# Side-chain swaps in a nanobody modeled against an Azospirillum NTF2 family protein

Target, a nuclear transport factor 2 (NTF2) family protein from Azospirillum: MWEQEQLALQCCERMSRRFYWLLDRHETDQILGMVHEACTWMRAGAPHTGHEAMRRIMDGRPRDVLGRHLVCNAVAGMTGPDEIEVTFDLLYQAAPKPAEPGGPALPQPARLLSGLDRYRREGGAWTLVFKEVPPLF

Starting binder, a 117-residue nanobody: QVQLVESGGGLVQAGGSLRLSCAASGITSSIIGGAWYRQDPGKQRALVARISFLGIIIYDDSVKGRFTISRDNAKNTVHLQMNSLKPEDTAVYYCNAYISGKIELYWGQGTQVTVSS

The two are predicted to dock like this:
């Protein structure tokens, strides 16, 4: 029991990190493969529910920007036998892509956000069912 | 059927206090987290405060030091203590809760907070 729970916690923490690794690389289909079809992404107090809504958010991200979302200090906890909550810090920094390869980058100040992901296990698989990542300040 | 019921709103003078409560009914499971949002006319809802299952709390900068979110596990409720109220705090406040075993978000119908100067 204890070992299975620790593996599940680690799995969900890894999924929260993988979400942003894929997001920065515009791998929307791979992200949706780990996202429950009823998942809600809460953005600025507005719910965006389901794969269609989440795809619109992700595909709407600009492609002329080089950015990285760094997931830090992730801590997972069991909220029920088939439910896990992951809280984390998110550091995001981005810059417009240089006009030439190797040219200077002028990054914006980094943003610090406070994330909450919820996961549910169905049929032996964990999927994301809730995400909200408001600014910390 | 799950229902969230907000209470504790109303009219208060600037500098006063209100305590908002959010209770769930129609459930056999627990509230594991919750949040309060405010809505101004013509705008989307904005997060005021959130408490996670692990006890991580986030406040909007405009309410830090004045508002306190808490969860009462025994009563299965989420509370927002609103002190030192300002006219700018006037809004409809909505409770949002996560309930163990449920994927869906549950919202209350909102409670009006009006702060007069």
């Amino acid at each position: 029991m204890w070992e299975q729970e620790q593996l599940a916690l680690q799995c969900c923490e890894r999924m929260s990190r993988r979400f942003y690794w894929l997001l920065d690389r515009h791998e929307t289909d791979q992200i949706l493969g780990m996202v429950h079809e009823a998942c809600t992404w809460m953005r600025a107090g507005a719910p965006h529910t389901g794969h269609e809504a989440m795809r619109r958010i992700m595909d709407g991200r600009p492609r002329d920007v080089l950015g990285r979302h760094l997931v830090c200090n992730a801590v997972a906890g069991m909220t029920g036998p088939d439910e896990i909550e992951v809280t984390f810090d998110l550091l995001y920094q981005a810059a417009p892509k240089p006009a030439e390869p190797g040219g200077p980058a002028l990054p914006q100040p980094a943003r610090l956000l406070s994330g909450l992901d919820r996961y549910r296990r169905e049929g032996g698989a964990w999927t994301l069912v809730f995400k909200e990542v408001p600014p910390l300040f | 059927q799950v229902q969230l019921v907000e209470s504790g709103g109303g009219l208060v003078q600037a500098g006063g206090s209100l305590r908002l409560s959010c209770a769930a009914s129609g459930i056999t499971s627990s509230i594991i987290g919750g949040a309060w949002y405010r809505q101004d006319p013509g705008k989307q809802r904005a997060l005021v405060a959130r408490i996670s299952f692990l006890g991580i709390i986030i406040y909007d900068d405009s309410v830090k030091g004045r508002f306190t979110i808490s969860r009462d596990n025994a009563k299965n409720t989420v509370h927002l203590q609103m002190n030192s109220l300002k006219p700018e705090d006037t809004a409809v406040y909505y409770c949002n809760a996560y309930i163990s075993g449920k994927i869906e978000l549950y919202w209350g119908q909102g409670t009006q907070v009006t702060v007069s100067s």

The site lay mainly on the target's strands, where hydrophobic Met42, Leu116, Val129 and Phe130 sat among charged Glu83, Glu85, Arg118, Arg120 and Glu132. The nanobody engaged it chiefly through its CDR2 and CDR3 loops, with framework residues reaching the target's Met42, Gly45, Glu132 and Pro134. Numbering is sequential along each chain and follows no antibody scheme.

All structures and binding effects here were computed, and none was tested experimentally. Each step made one or more swaps in the best binder so far, the incumbent, and was compared with it.

## 1. Y98L/I103V

The CDR3 swaps Y98L/I103V were predicted to destabilize the complex. The binder's Tyr98 had rested on the target's Leu116 and Phe130, whereas Leu98 touched Arg118 and Phe130. Binder Ile103 had filled a patch formed by target His36, Ala38, Arg120 and Val129, and the shorter Val103 no longer reached His36. Reduced hydrophobic coverage may have been the cost, although neither swap could be blamed individually. The starting design remained the incumbent.

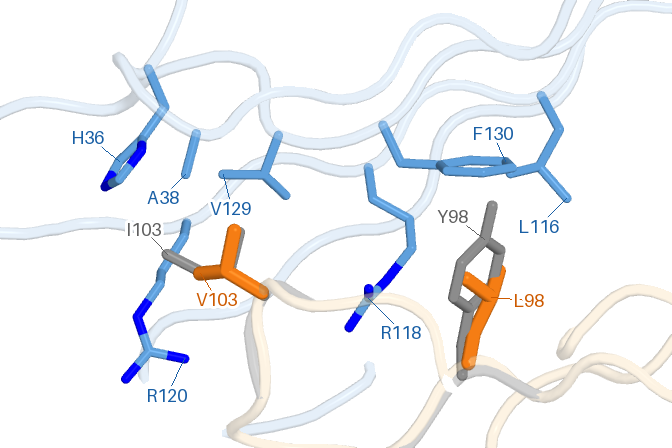
Y98L/I103V near target His36, Leu116, Arg120 and Phe130, with old side chains in gray, new ones in orange and target residues in blue. The close-ups each come from a single predicted structure, whose polar contacts are dashed; only those that persist from model to model count as bonds in the text.

## 2. I31S

With I31S in CDR1, predicted affinity rose. Neither isoleucine nor serine made a steady contact with the target from this position. Elsewhere, binder Leu54 gained packing against target Thr79 and Glu85, while binder Ile32 left Thr79 and Arg50 lost its hydrogen bonds to the target backbone. Any benefit was presumably indirect, and the contacts did not establish its cause. I31S was carried forward.

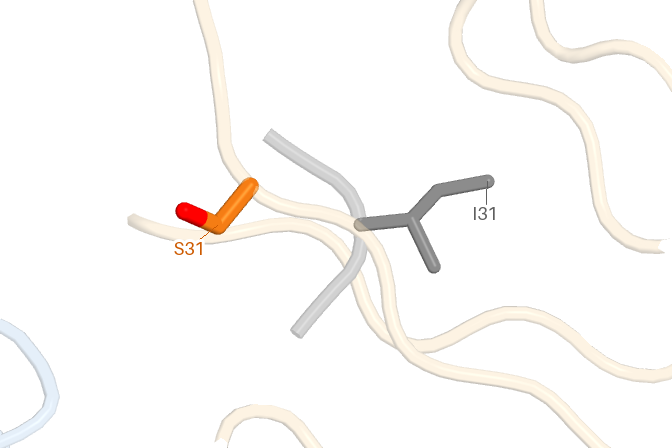
I31S, with no target residue close enough to be drawn.

## 3. R50K/K102Q

R50K in CDR2 and K102Q in CDR3 were together expected to reduce affinity sharply. The binder's Arg50 had lain against target Leu116 and formed a salt bridge with Glu132, and its Lys102 had made a backbone hydrogen bond to target Arg120. The variant could not be placed reliably on the target, so its contacts were unknown. Lysine keeps the charge of arginine but lacks its flat guanidinium group, which may have mattered, as may the charge removed at 102. Both swaps were discarded.

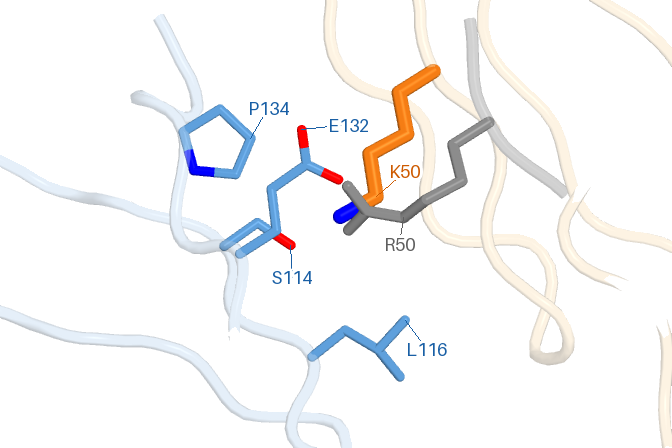
R50K beside target Ser114, Leu116, Glu132 and Pro134.

## 4. F53W

The calculation strongly disfavored F53W in CDR2. Like Phe53, the binder's Trp53 sat against target Thr79 and Arg118 and kept a backbone hydrogen bond to Glu85. It also reached target Glu83, while binder Leu105 lost touch with target Thr40. These small changes did not explain so large a penalty, though the bulky indole may have fitted poorly among the charged side chains. Phe53 stayed.

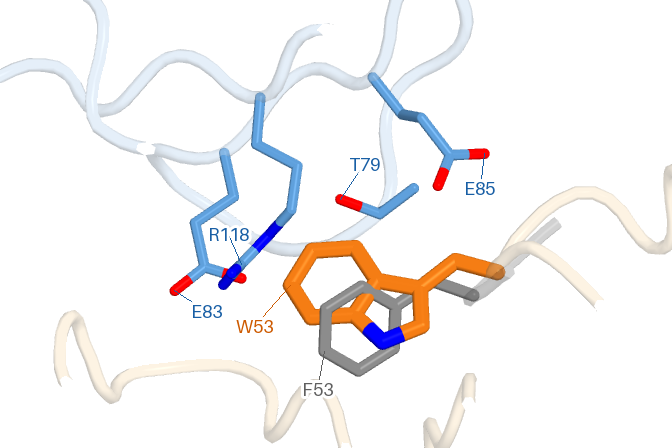
F53W among target Thr79, Glu83, Glu85 and Arg118.

## 5. I58V

Predicted affinity was essentially unchanged by I58V in CDR2. The binder's Ile58 only grazed target Ser114, and Val58 made similarly faint contact with Ser114 and Pro134. At this peripheral position, one carbon fewer appeared to matter little. The incumbent was retained.

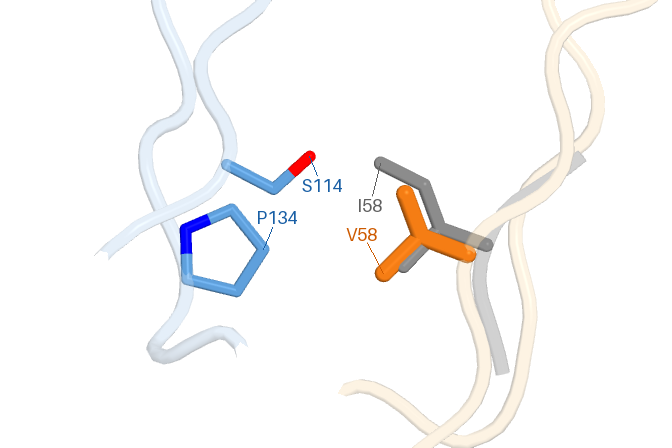
I58V next to target Ser114 and Pro134.

## 6. K102D/L105I

The CDR3 variant K102D/L105I was predicted to bind much worse. In the incumbent, the Lys102 backbone bonded to target Arg120, and Leu105 covered target Thr40, Met42 and Phe130. No dependable binding mode emerged for the variant. Charge reversal near an acid-rich surface could have been responsible, as could isoleucine's branching close to the backbone. Neither swap was kept.

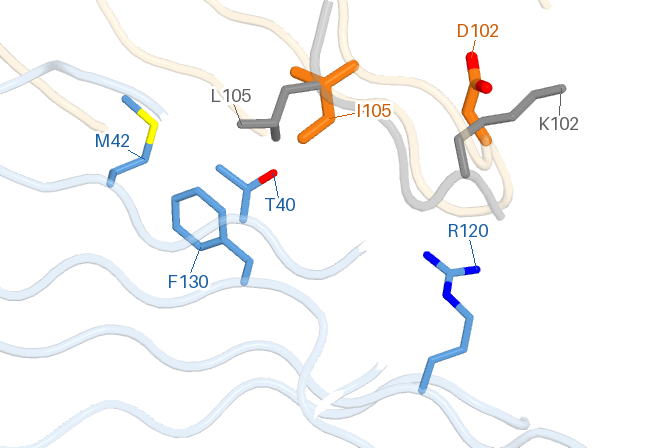
K102D/L105I laid onto the incumbent's pose, with target Thr40, Met42, Arg120 and Phe130.

## 7. S100W

S100W in CDR3 was expected to reduce affinity. The binder's Ser100 had hydrogen-bonded to target Glu83. Trp100 instead bonded to the target backbone at Thr79 and spread over Gly80, Pro81 and Glu83. The broader contact brought no advantage, perhaps because a large ring was awkward to accommodate beside the carboxylate. The incumbent kept its serine.

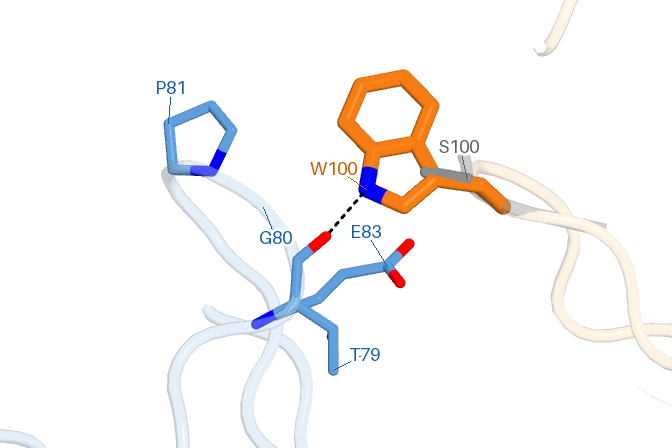
S100W against target Thr79, Gly80, Pro81 and Glu83.

## 8. R50Y/L54Y

A large predicted destabilization followed the CDR2 swaps R50Y/L54Y. Tyrosine at binder position 50 could not reproduce the salt bridge to target Glu132. Binder Leu54 had nestled against target Gly77, Thr79 and Glu85, with a backbone hydrogen bond to Glu85, and an aromatic ring may have been too large there. The variant's placement was too uncertain to test either explanation, and it was dropped.

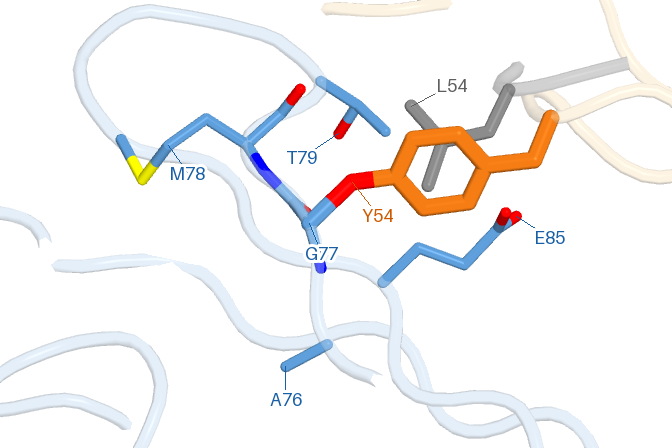
L54Y near target Gly77, Met78, Thr79 and Glu85.

## 9. Y98I/I103A

With Y98I/I103A in CDR3, predicted affinity fell steeply. The binder's Tyr98 had leaned on target Phe130, and Ile103 had occupied the target patch between His36 and Val129. The model gave no trustworthy arrangement for the variant. Alanine would probably leave much of that patch uncovered, but the swap at 98 could also have contributed. The incumbent stood.

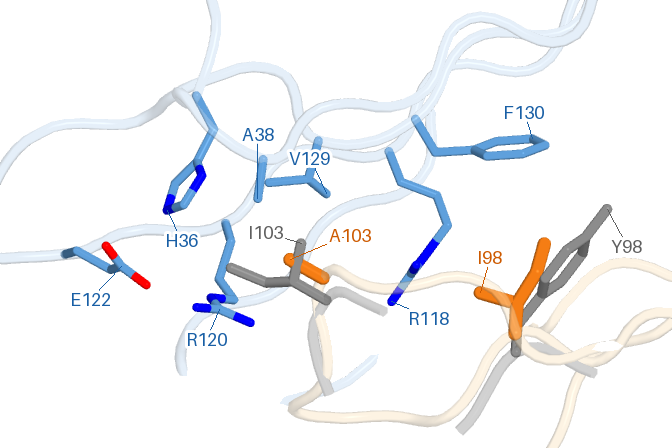
Y98I/I103A with target His36, Ala38, Arg120, Val129 and Phe130.

## 10. S100V

The calculation was indifferent to S100V in CDR3. The binder's Val100 gave up the serine's hydrogen bond to target Glu83 and merely brushed that residue. The bond therefore seemed dispensable, suggesting that the penalty in step 7 arose from tryptophan's bulk. Ser100 was retained.

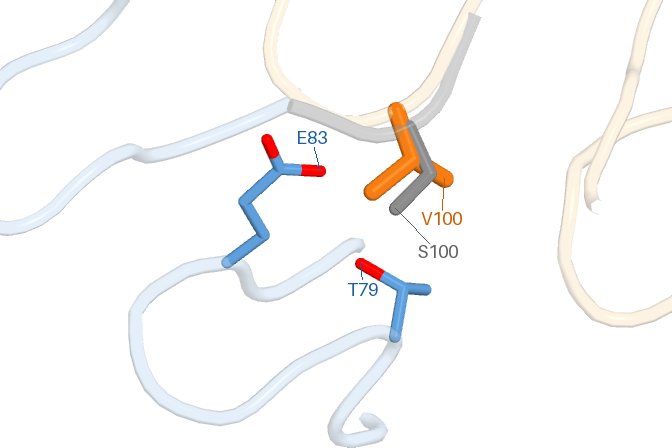
S100V beside target Thr79 and Glu83.

## 11. F53L

F53L in CDR2 was predicted to stabilize the complex. The binder's Leu53 preserved the contact with target Thr79 and the backbone hydrogen bond to Glu85, but no longer lay against Arg118. Elsewhere, binder Ser100 gained a hydrogen bond to the target's Thr79 backbone, and framework Trp107 reached target Pro47. Taken with step 4, this suggested that a smaller side chain let the nanobody settle more closely. F53L joined I31S in the incumbent.

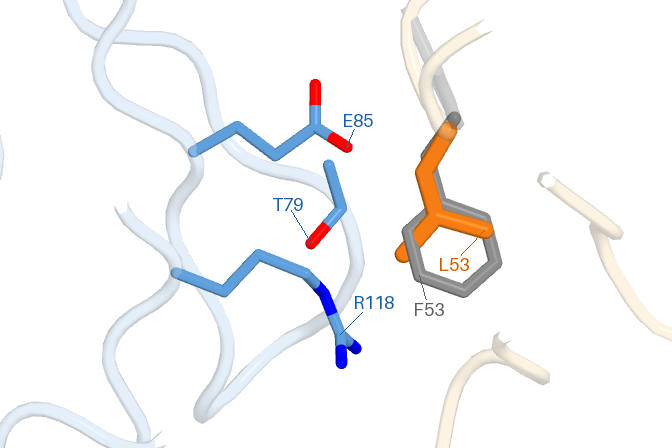
F53L with target Thr79, Glu85 and Arg118.

## 12. G101S

The CDR3 swap G101S was predicted to bind worse than the incumbent. The binder's Gly101 had made backbone hydrogen bonds to target Glu83 and Arg120, and Ser101 lost the one to Arg120. Glycine permits backbone shapes that other residues adopt poorly, and may have been needed to reach both partners. A new contact between binder Gln44 and target Ala44 apparently did not compensate, and the glycine stayed.

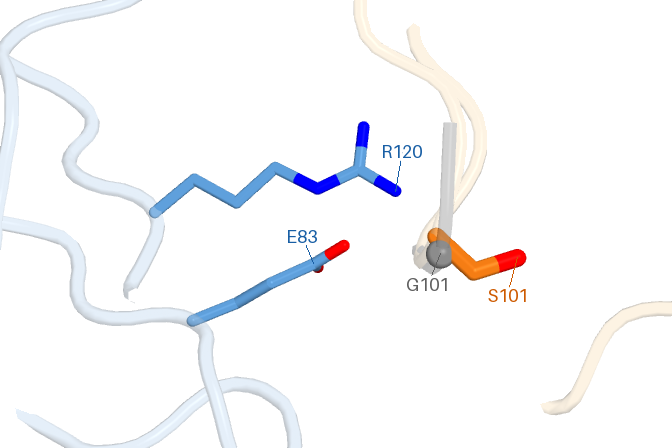
G101S near target Glu83 and Arg120.

## 13. G101L/I103F

G101L/I103F, both in CDR3, was heavily disfavored by the calculation. Like Ser101, the binder's Leu101 bonded to target Glu83 but not Arg120. Binder Phe103 touched the same target residues as isoleucine had, yet the contacts gained in step 11 disappeared. The added bulk may have displaced the loop, though the share of each swap was unresolved. Neither was adopted.

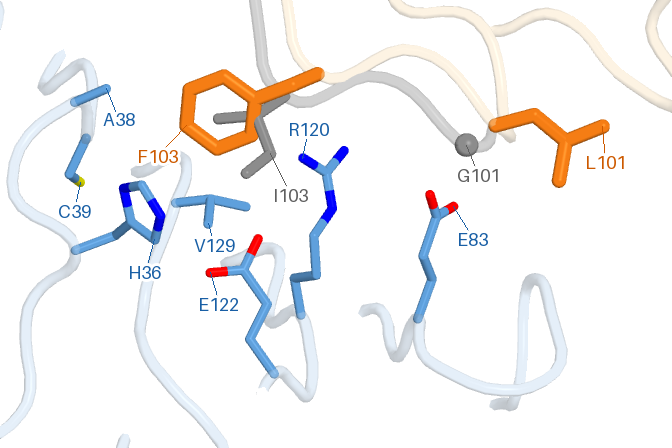
G101L/I103F among target His36, Ala38, Glu83, Arg120 and Val129.

## 14. N96Y/Y98M

The CDR3 pair N96Y/Y98M was expected to enhance affinity. The binder's Asn96 had scarcely reached target Met42, whereas Tyr96 lay against target Glu132 and hydrogen-bonded to it. Binder Met98 contacted target Leu116 and Phe130, where Tyr98 had by then been touching Arg118 and Phe130. Binder Gln44 also met target Ala44, while Leu54 lost its backbone bond to target Glu85. A new polar anchor and a flexible hydrophobic side chain were both plausible benefits, but their effects were not separated. Both swaps were carried forward.

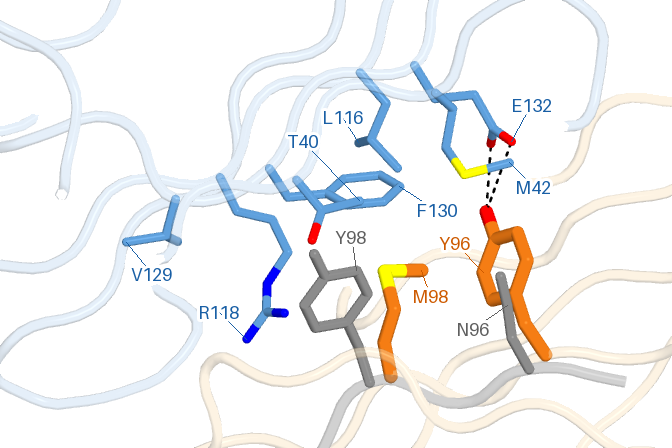
N96Y/Y98M with target Met42, Leu116, Phe130 and Glu132.

## 15. I103S

Predicted affinity declined with I103S in CDR3. The binder's Ile103 had packed against target His36, Ala38, Arg120 and Val129, while Ser103 only skimmed Arg118, Arg120 and Val129. Binder Tyr96 gained contact with target Met42, but framework Tyr37 and Trp107 lost their contacts with target Met42 and Pro47, respectively. This lone swap supported the inference that the patch needs hydrophobic filling. Ile103 was kept.

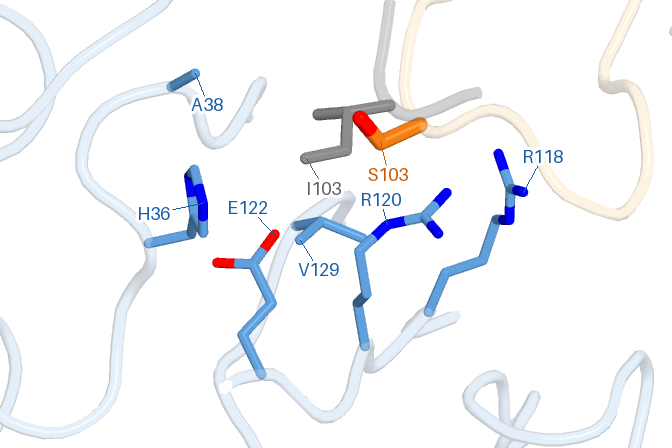
I103S near target His36, Ala38, Arg118, Arg120 and Val129.

## The resulting design

The best design carried I31S/F53L/N96Y/Y98M. It had a confidently modeled interface and was predicted to bind far better than the start.

Its sequence: QVQLVESGGGLVQAGGSLRLSCAASGITSSSIGGAWYRQDPGKQRALVARISLLGIIIYDDSVKGRFTISRDNAKNTVHLQMNSLKPEDTAVYYCYAMISGKIELYWGQGTQVTVSS

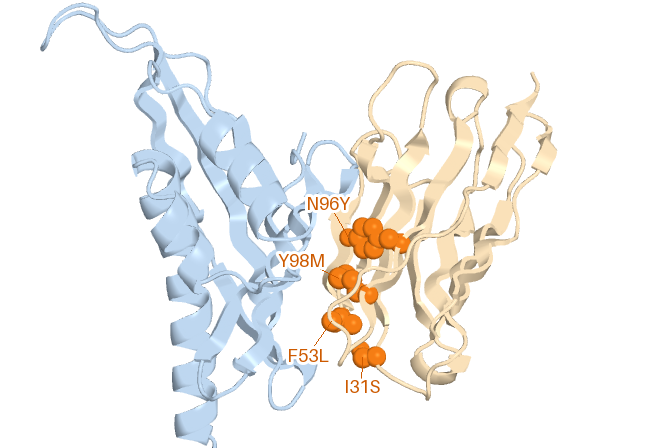
The whole final complex, with the target in pale blue, the binder in pale orange and side chains that differ from the start as orange spheres.

## What the predictions favored

Around the target's Glu132, the predictions favored a binder with a salt bridge from Arg50 and hydrogen bonds from Tyr37 and Tyr96. The target's Leu116 and Phe130 were best served by nonpolar side chains, with binder Met98 on both and Leu105 on Phe130. Tyr96 and Met98 were supported only as a pair, and Arg50, Leu54, Lys102 and Leu105 were replaced only in double swaps, so their individual importance remained uncertain.

The target patch of His36, Ala38, Arg120 and Val129 favored a medium-sized hydrophobic residue, with isoleucine the best tried at binder position 103. Glycine at binder 101 allowed backbone bonds to target Glu83 and Arg120. Near target Thr79, leucine was preferred to aromatic rings at binder 53, and compact serine or valine suited 100. Away from the core, binder 31 favored serine over isoleucine, and 58 tolerated valine.

The changes to avoid, on these predictions, were tryptophan at binder 53 or 100, a side chain at 101, a small polar residue at 103, and combinations that removed Arg50 or Lys102.